Designing a minibinder for a Streptomyces YgjP-like metallopeptidase domain

The target is a YgjP-like metallopeptidase domain-containing protein from an unclassified Streptomyces.

Target sequence: GGRAIAEWYAACGSRWLTVRMPSYAGMIGVSSKALVVRDLGPRWGACAPDGTITVHWAVLQLPAALVDLVLVHELCHLRAPGHGAAFRGLVRRTLPDADERERRFAEEEPELWRGAVR

Starting binder: DAERIIARARRLLEELVRTLKSSSPADIARDFSRIIDLLSAALELSTDDDEFFQLRRVAAALPAALRKFQSLSPFFRRKRKSNFRFRFFS

Computed backbone of the complex, before any changes:
């Protein structure tokens, strides 16, 4: 039951984000090594030291604008580690409405289904 | 034709939700599996943002239906734990 739903979201996310990532990466001026959509435990996204961008499959339950926020957030880490002013500025330049998207994310995130543990 | 498959998935989901309390666990599991199969087939055929949007709207109702089913079956139910309270834009 739940495992199949999670697998579907992972497949959907892989297809959706693969199509969208090149444009955002170009805007930010970065190049990722790979894109992975999978269970990521308590994290919504990650940027690995080798340049792999990972997005939790559960993020795909969100509206497209909020899915994009997670993707852009992690892509920006390829260029600006941490969450200081440089990072925040890069996110805002990439997504001018980032502050609004962040407010919406905070409102919707607690309602996301994260799957059965086992 | 992705649009037709999406519409079929939506109708099956609506019927599943309507009949959750009267359906057997086996029938519910079969219907979930069939909806997922339809959404997977539609995903393979989808070529534009409208189809992706429609797919995701149908899929977005599945977790709520699953939670409702789990609340009706104590064996499948998981209690909410305090494990999921993080902002993870690292």
């Amino acid at each position: 039951g739940g495992r199949a739903i999670a697998e579907w979201y992972a497949a959907c996310g892989s297809r959706w984000l693969t199509v969208r990532m090149p444009s955002y990466a170009g805007m930010i001026g970065v190049s990722s090594k790979a894109l992975v959509v999978r269970d990521l435990g308590p994290r919504w996204g990650a940027c690995a030291p080798d340049g792999t961008i990972t997005v939790h499959w559960a993020v795909l339950q969100l509206p497209a604008a909020l899915v994009d926020l997670v993707l852009v957030h992690e892509l920006c880490h390829l260029r600006a580690p941490g969450h200081g002013a440089a990072f925040r500025g890069l996110v805002r330049r990439t997504l001018p409405d980032a502050d609004e998207r962040e407010r919406r994310f905070a409102e919707e995130e607690p309602e996301l289904w994260r799957g059965a543990v086992r | 034709d992705a649009e037709r498959i999406i519409a079929r998935a939506r109708r099956l989901l609506e019927e599943l939700v309507r009949t959750l309390k009267s359906s057997s666990p086996a029938d519910i599991a079969r219907d979930f599996s069939r909806i997922i199969d339809l959404l997977s087939a539609a995903l393979e055929l989808s070529t534009d943002d409208d189809e992706f949007f429609q797919l995701r709207r149908v899929a977005a109702a599945l977790p709520a239906a699953l939670r409702k089913f789990q609340s009706l079956s104590p064996f499948f139910r998981r209690k909410r734990k305090s494990n999921f309270r993080f902002r993870f834009f690292s």

All structures here are computed rather than measured, so every effect on binding is a prediction.

What do p.Ala59Gly, in the binder's third helix, and p.Lys81Asp, in its tail, do to the starting design?

Result: A large predicted loss. Ala59 rests against target Trp8 and Tyr9, while Lys81 has no lasting contact. The candidate yields no reliable complex. Glycine removes a methyl group and can loosen a helix, which may explain this, though the charge reversal could contribute.

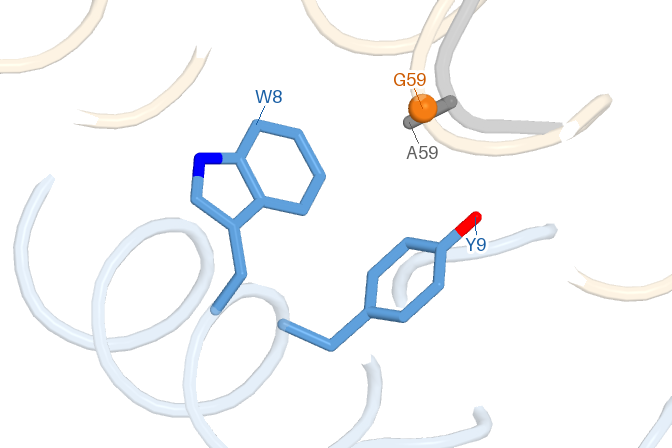
Binder p.Ala59Gly beside target Trp8 and Tyr9, with the old side chain gray, the new orange and target residues blue. Here and below, any dashes link polar atoms that lie close in one sampled model; some don't hold up in repeat predictions, and the text doesn't count them.

How does the starting design respond to p.Ile36Val, in the second helix, and p.Pro63Ile, in the third?

Result: It is predicted to bind much more tightly. Pro63 touches only target Trp113, whereas isoleucine also reaches Ile5, Tyr9 and Gln61. Val36 keeps target Ala4 but lets go of Ile5. Filling a largely hydrophobic patch and removing a helix-straining proline plausibly help, although the substitutions are not tested separately. This candidate becomes the working design.

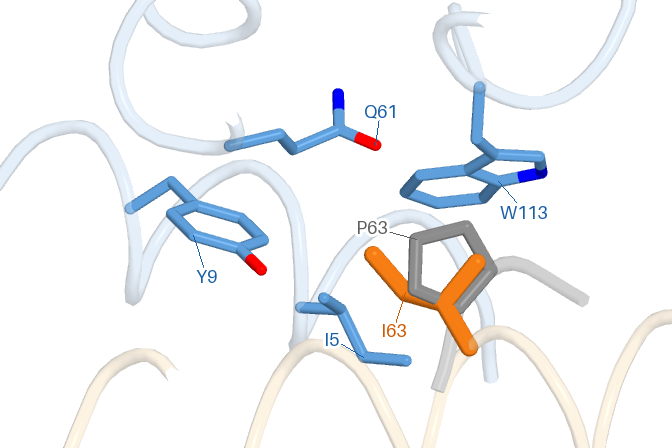
Binder p.Pro63Ile with target Ile5, Tyr9, Gln61 and Trp113.

What happens with p.Phe32Met and p.Leu43Asn, both in the second helix?

Result: Predicted affinity decreases sharply, and the working design stays. Phe32 lies against target Gly1 and Ile5, and Leu43 against Trp8, Ala11, Cys12 and Arg15. Polar asparagine seems ill suited to that mostly nonpolar surface, but without a dependable model neither substitution can be singled out.

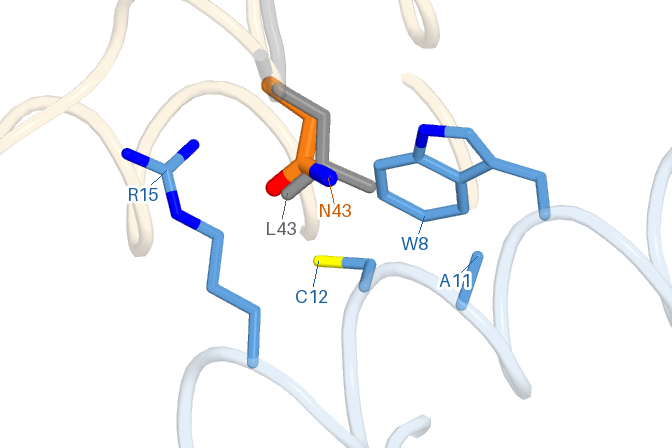
Binder p.Leu43Asn with target Trp8, Ala11, Cys12 and Arg15.

What about p.Ala60Arg in the third helix with p.Phe88Gly in the tail?

Result: A predicted gain. Arg60 retains the backbone hydrogen bond to target Tyr9 and adds contact with Gln61. Phe88 gives up target Trp44, Leu69, Val70, His73 and Phe105, and Gly88 instead forms backbone-to-backbone hydrogen bonds with Trp44 and Gly45. The binder shifts, its Phe84 leaves Pro42 and Trp44, and its Phe89 sits on much of Phe88's former patch. Glycine's flexibility may permit this arrangement. Both substitutions enter the working design.

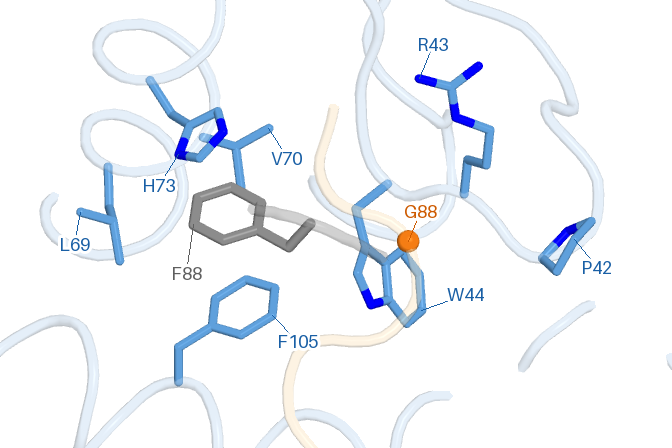
Binder p.Phe88Gly with target residues including Trp44, Val70, His73 and Phe105.

How do the larger side chains of p.Ala59Val and p.Gly88Trp fare?

Result: They are predicted to be very harmful and are dropped. No trustworthy complex emerges. Branched valine may crowd target Trp8 and Tyr9, where alanine fits, and tryptophan may disturb the tail's pairing with Trp44 and Gly45.

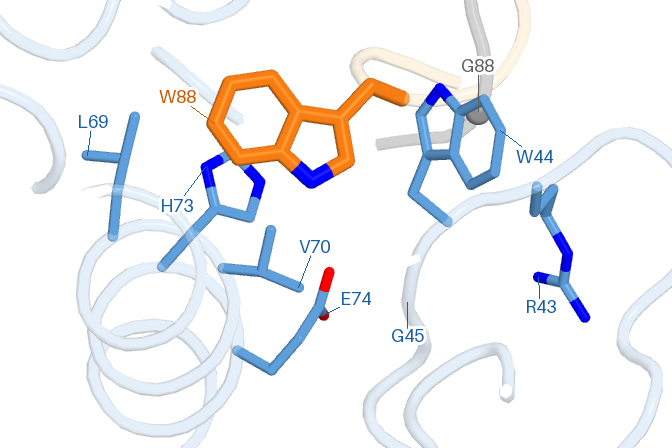
Binder p.Gly88Trp with target residues including Trp44, Gly45 and His73.

What follows from combining p.Leu43Arg, p.Ser46Ile, p.Ile63Ser and p.Arg80Ser?

Result: A large predicted loss, with no credible placement, so none is kept. Arg43 would bring positive charge near target Arg15, which binder Ser46 holds through its backbone. Serine would leave Ile63's hydrophobic patch underfilled. Arg80 only grazes target Ala116, making it a less likely cause.

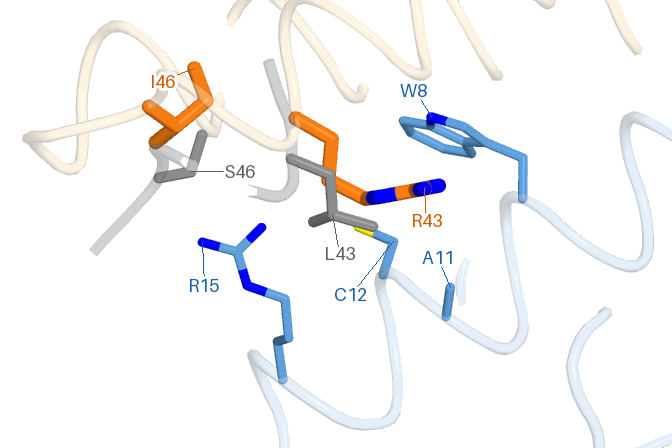
Binder p.Leu43Arg and p.Ser46Ile with target Trp8, Ala11, Cys12 and Arg15.

What is the effect of p.Leu55Ala and p.Leu66Ile in the third helix?

Result: The candidate is predicted to bind far more weakly and is set aside. Ala55 still meets target Trp8, but position 66 trades Trp113 for a glancing touch on Ile5. Binder Leu43 loses Trp8, while Arg56 gains it and Arg60 pairs with target Glu108. Isoleucine's branching may unsettle the helix, but these contacts do not clearly explain so large a drop.

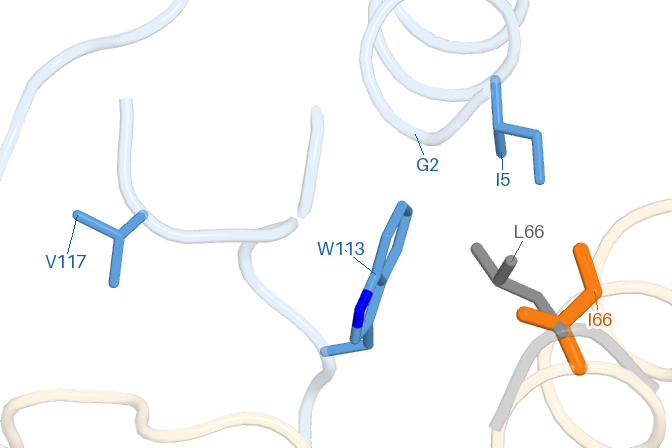
Binder p.Leu66Ile with target Gly2, Ile5, Trp113 and Val117.

What do p.Val36Trp, p.Asp49Trp, p.Phe52Leu and p.Leu55Trp do together?

Result: Predicted affinity decreases steeply, and all are discarded. Trp49 cannot reproduce aspartate's salt bridge to target Arg20, and Leu52 lacks the ring that lies against Arg15 and Trp16. Tryptophans at 36 and 55 may crowd target Ala4 and Trp8. These are inferences, since no convincing complex forms.

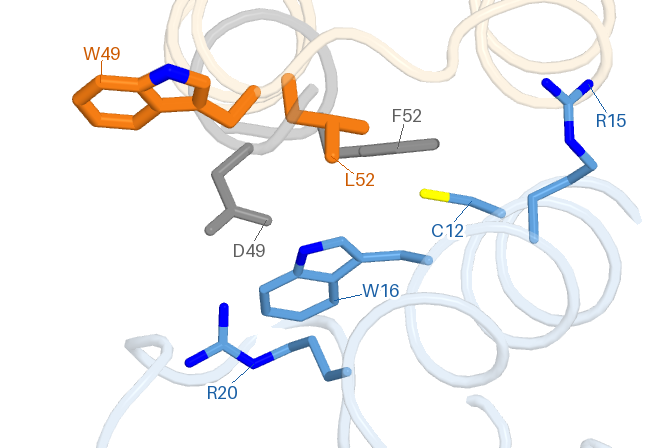
Binder p.Asp49Trp and p.Phe52Leu, overlaid on the earlier pose, with target Arg15, Trp16 and Arg20.

How about p.Gln70Leu in the third helix and p.Arg78Tyr in the tail?

Result: The pair is predicted to be harmful and is not retained. Position 70 has no persistent target contact either way, and Tyr78 loses only a faint brush with target Arg118. The contacts leave this outcome unexplained.

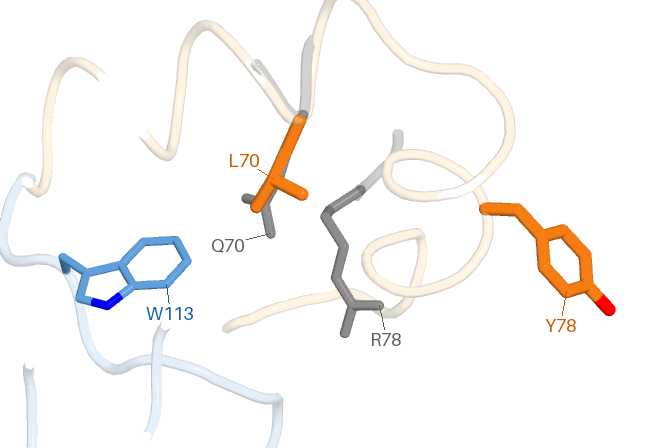
Binder p.Arg78Tyr and p.Gln70Leu with target Trp113, the old binder overlaid on the new pose.

What comes of p.Ile63Leu with p.Asn83Ala?

Result: A large predicted loss leaves the working design unchanged. Leu63 keeps target Ile5, Gln61 and Trp113 but misses Tyr9, and the binder shifts. Position 83 makes no stable contact before or after. Side-chain shape therefore seems to matter at 63, beyond hydrophobicity alone, though an indirect effect of Ala83 remains possible.

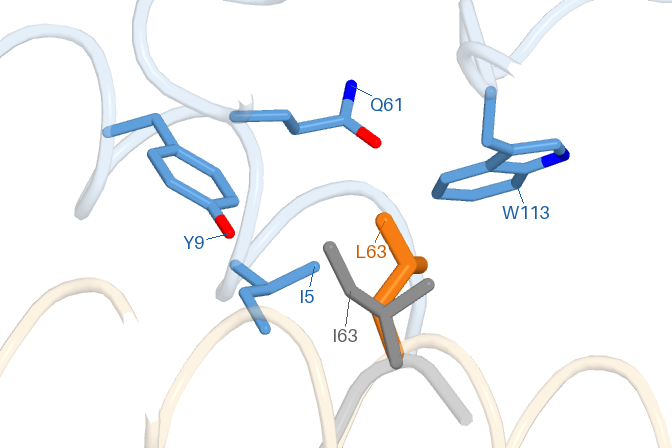
Binder p.Ile63Leu with target Ile5, Tyr9, Gln61 and Trp113.

How does a candidate with p.Ser40Asp, p.Arg87Lys, p.Gly88Gln and p.Phe89Val compare?

Result: Predicted affinity is about unchanged, and the working design stands. Position 40 skims target Trp8 either way. Binder positions 87 and 88 lose their backbone hydrogen bonds around target Trp44 and Gly45, and Val89 abandons phenylalanine's contacts with Trp44, Val70, His73 and Phe105. That so much can go suggests the tail is less essential than it looks.

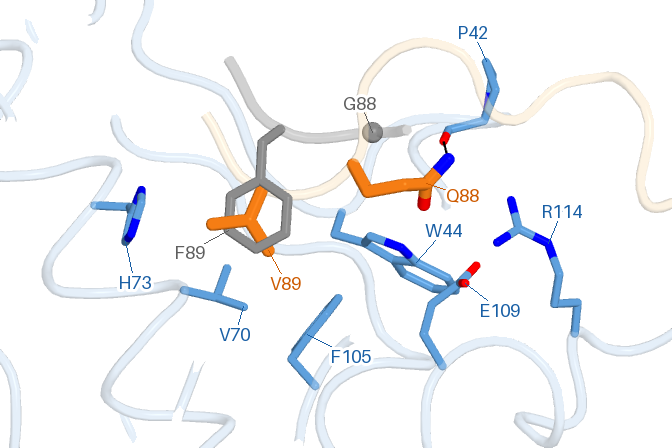
Binder p.Phe89Val and p.Gly88Gln with target residues including Trp44, Val70, His73 and Phe105.

What happens with p.Phe32Ala, p.Leu39Ser, p.Ser46Phe and p.Arg60Tyr?

Result: The candidate is predicted to bind much more weakly and is rejected. The binder sits differently, and these positions lose their respective holds on target Ile5, Trp8, Arg15, and Tyr9 with Gln61. Shrinking Phe32 and Leu39 plausibly strips away the second helix's hydrophobic grip, though any of the changes could contribute.

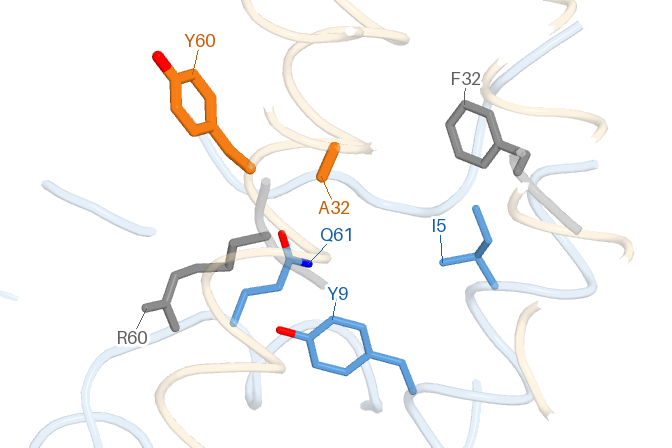
Binder p.Arg60Tyr and p.Phe32Ala with target Ile5, Tyr9 and Gln61.

What do p.Asp49Glu and p.Arg56Leu bring to the third helix?

Result: Predicted affinity decreases, so neither carries forward. Glu49 preserves the salt bridge to target Arg20 but loses the hydrogen bond to Trp16. Leu56 lies against target Trp8, Tyr9, Cys12 and Trp16, yet cannot make arginine's hydrogen bonds to the backbone of Leu60 and Leu62. Extra nonpolar contact apparently does not repay the lost polar bonds.

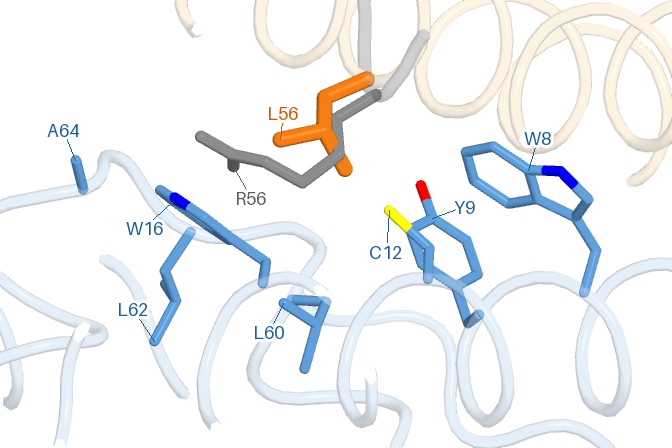
Binder p.Arg56Leu with target residues including Cys12, Trp16, Leu60 and Leu62.

How do p.Leu43Val and p.Phe89Tyr affect the working design?

Result: They are predicted to be very harmful and are left out. Shorter Val43 no longer reaches target Ala11, Tyr89 leaves the patch around Trp44, and binder Arg56 loses Cys12 as the complex shifts. Since losing Phe89's contacts is tolerated in an earlier candidate, position 43 is the likelier cause.

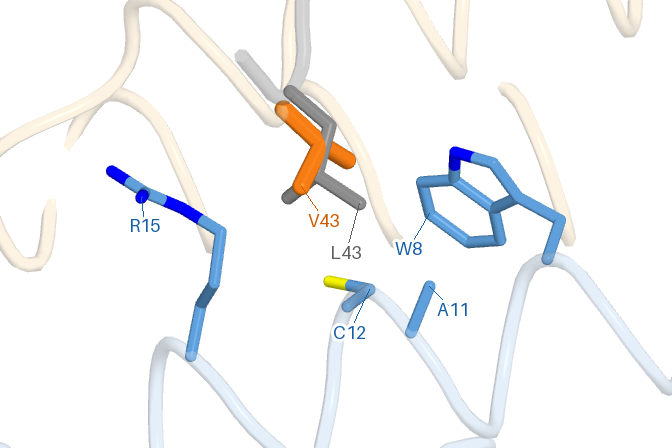
Binder p.Leu43Val with target Trp8, Ala11, Cys12 and Arg15.

What about p.Phe32Tyr, p.Phe53Gln, p.Leu55Ala and p.Phe69Lys together?

Result: Predicted affinity increases, and this candidate becomes the working design. Tyr32 stays against target Ile5 and adds a hydrogen bond to its backbone, presumably through the hydroxyl. Gln53 gains contact with target Trp16, Ala55 keeps Trp8, and position 69 remains off the interface. Binder Ser90 picks up target Ala46, while Leu66 loses Trp113. No single substitution can take the credit, but alanine at 55 is evidently acceptable in this setting.

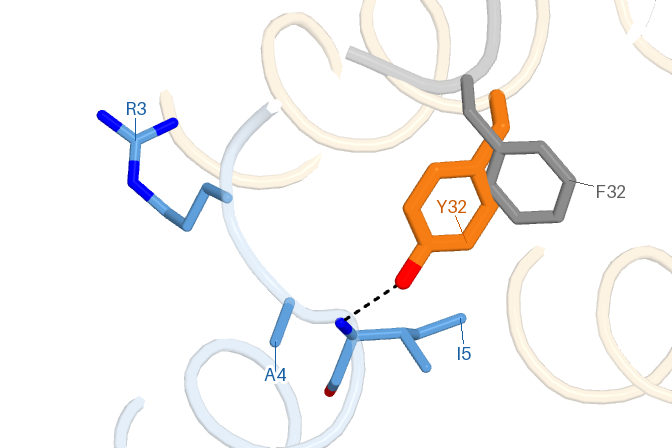
Binder p.Phe32Tyr with target Arg3, Ala4 and Ile5.

What is the effect of p.Leu39Ala with p.Arg80Ile?

Result: A large predicted loss, and neither is adopted. No reliable complex is found. Leu39 covers target Trp8, whereas Arg80 merely brushes Pro110, so reduced cover of the tryptophan ring is the more plausible reason.

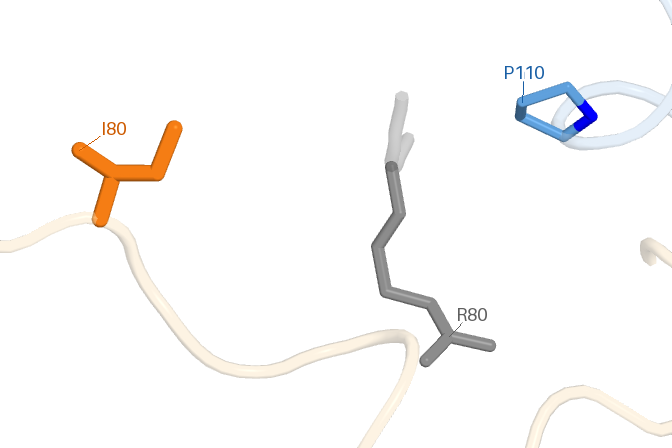
Binder p.Arg80Ile, overlaid on the earlier pose, with target Pro110.

How do p.Phe52Met, p.Ser82Thr, p.Gly88Asp and p.Phe89Lys fare?

Result: The candidate is predicted to bind far more weakly and is not kept. Met52 only grazes the target where phenylalanine lies against Arg15 and Trp16, and binder Asp49 loses its salt bridge to Arg20. In the shifted tail, Asp88 swaps backbone pairing for contact with target His83, and Lys89 disengages. Thr82 adds hydrogen bonds to target Trp44 and Arg114, apparently without compensating.

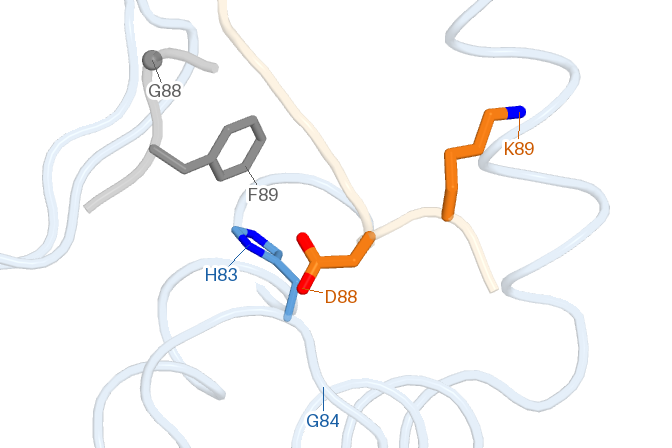
Binder p.Phe89Lys and p.Gly88Asp with target His83 and Gly84, the old binder overlaid on the new pose.

What do p.Phe52Asp and p.Ile63Tyr do?

Result: Predicted affinity decreases greatly, with no dependable complex, and the working design stays. Aspartate removes the ring beside target Arg15 and Trp16, while tyrosine may be too bulky for the space among Ile5, Tyr9 and Trp113.

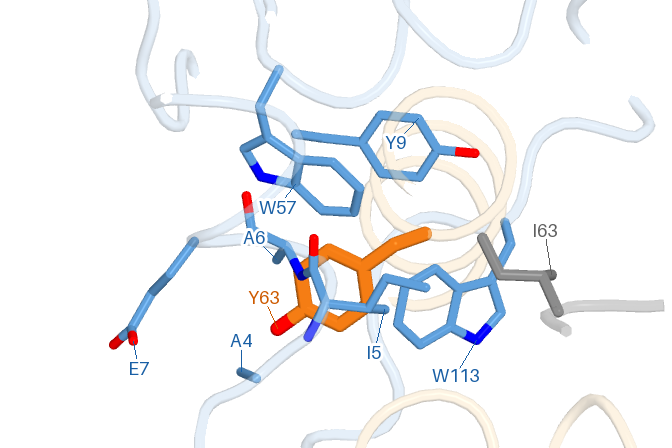
Binder p.Ile63Tyr, overlaid on the earlier pose, with target residues including Ile5, Tyr9 and Trp113.

The best design overall carries p.Phe32Tyr, p.Ile36Val, p.Phe53Gln, p.Leu55Ala, p.Ala60Arg, p.Pro63Ile, p.Phe69Lys and p.Phe88Gly, and is predicted to bind much more tightly than the starting binder.

Final binder: DAERIIARARRLLEELVRTLKSSSPADIARDYSRIVDLLSAALELSTDDDEFQQARRVARALIAALRKKQSLSPFFRRKRKSNFRFRGFS

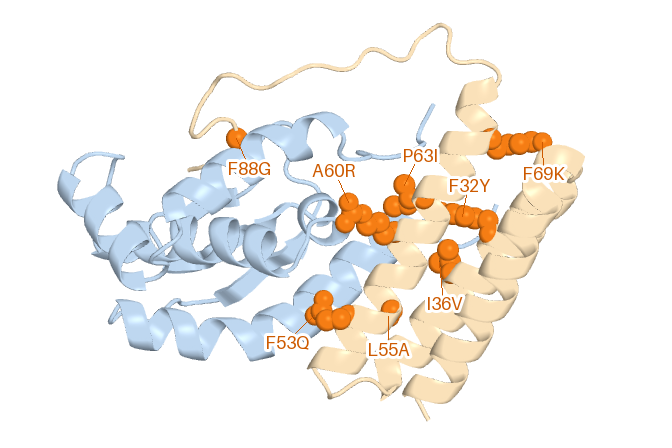
The final complex, with the target pale blue, the binder pale orange and side chains that differ from the start as orange spheres.

What does this target want from a binder?

The predictions favor closely fitted hydrophobic side chains along the target helix from Ile5 to Trp16. On the binder, that means leucines at 39 and 43 over Trp8, phenylalanine at 52 against Arg15 and Trp16, a small alanine at 59, and isoleucine at 63 among Ile5, Tyr9 and Trp113. They also favor polar groups with specific partners: Tyr32 for the backbone of target Ile5, Asp49 for Trp16 and Arg20, and Arg56 for the backbone of Leu60 and Leu62. In the tail, Gly88 pairs with target Trp44 and Gly45 while Phe89 covers the neighboring patch, though these contacts appear less essential.

The predictions argue against shortening the leucines or making them polar, removing the ring at 52, resizing 59, reshaping 63, or trading Arg56's hydrogen bonds for nonpolar contact. Because every candidate combines substitutions, each of these preferences is an inference.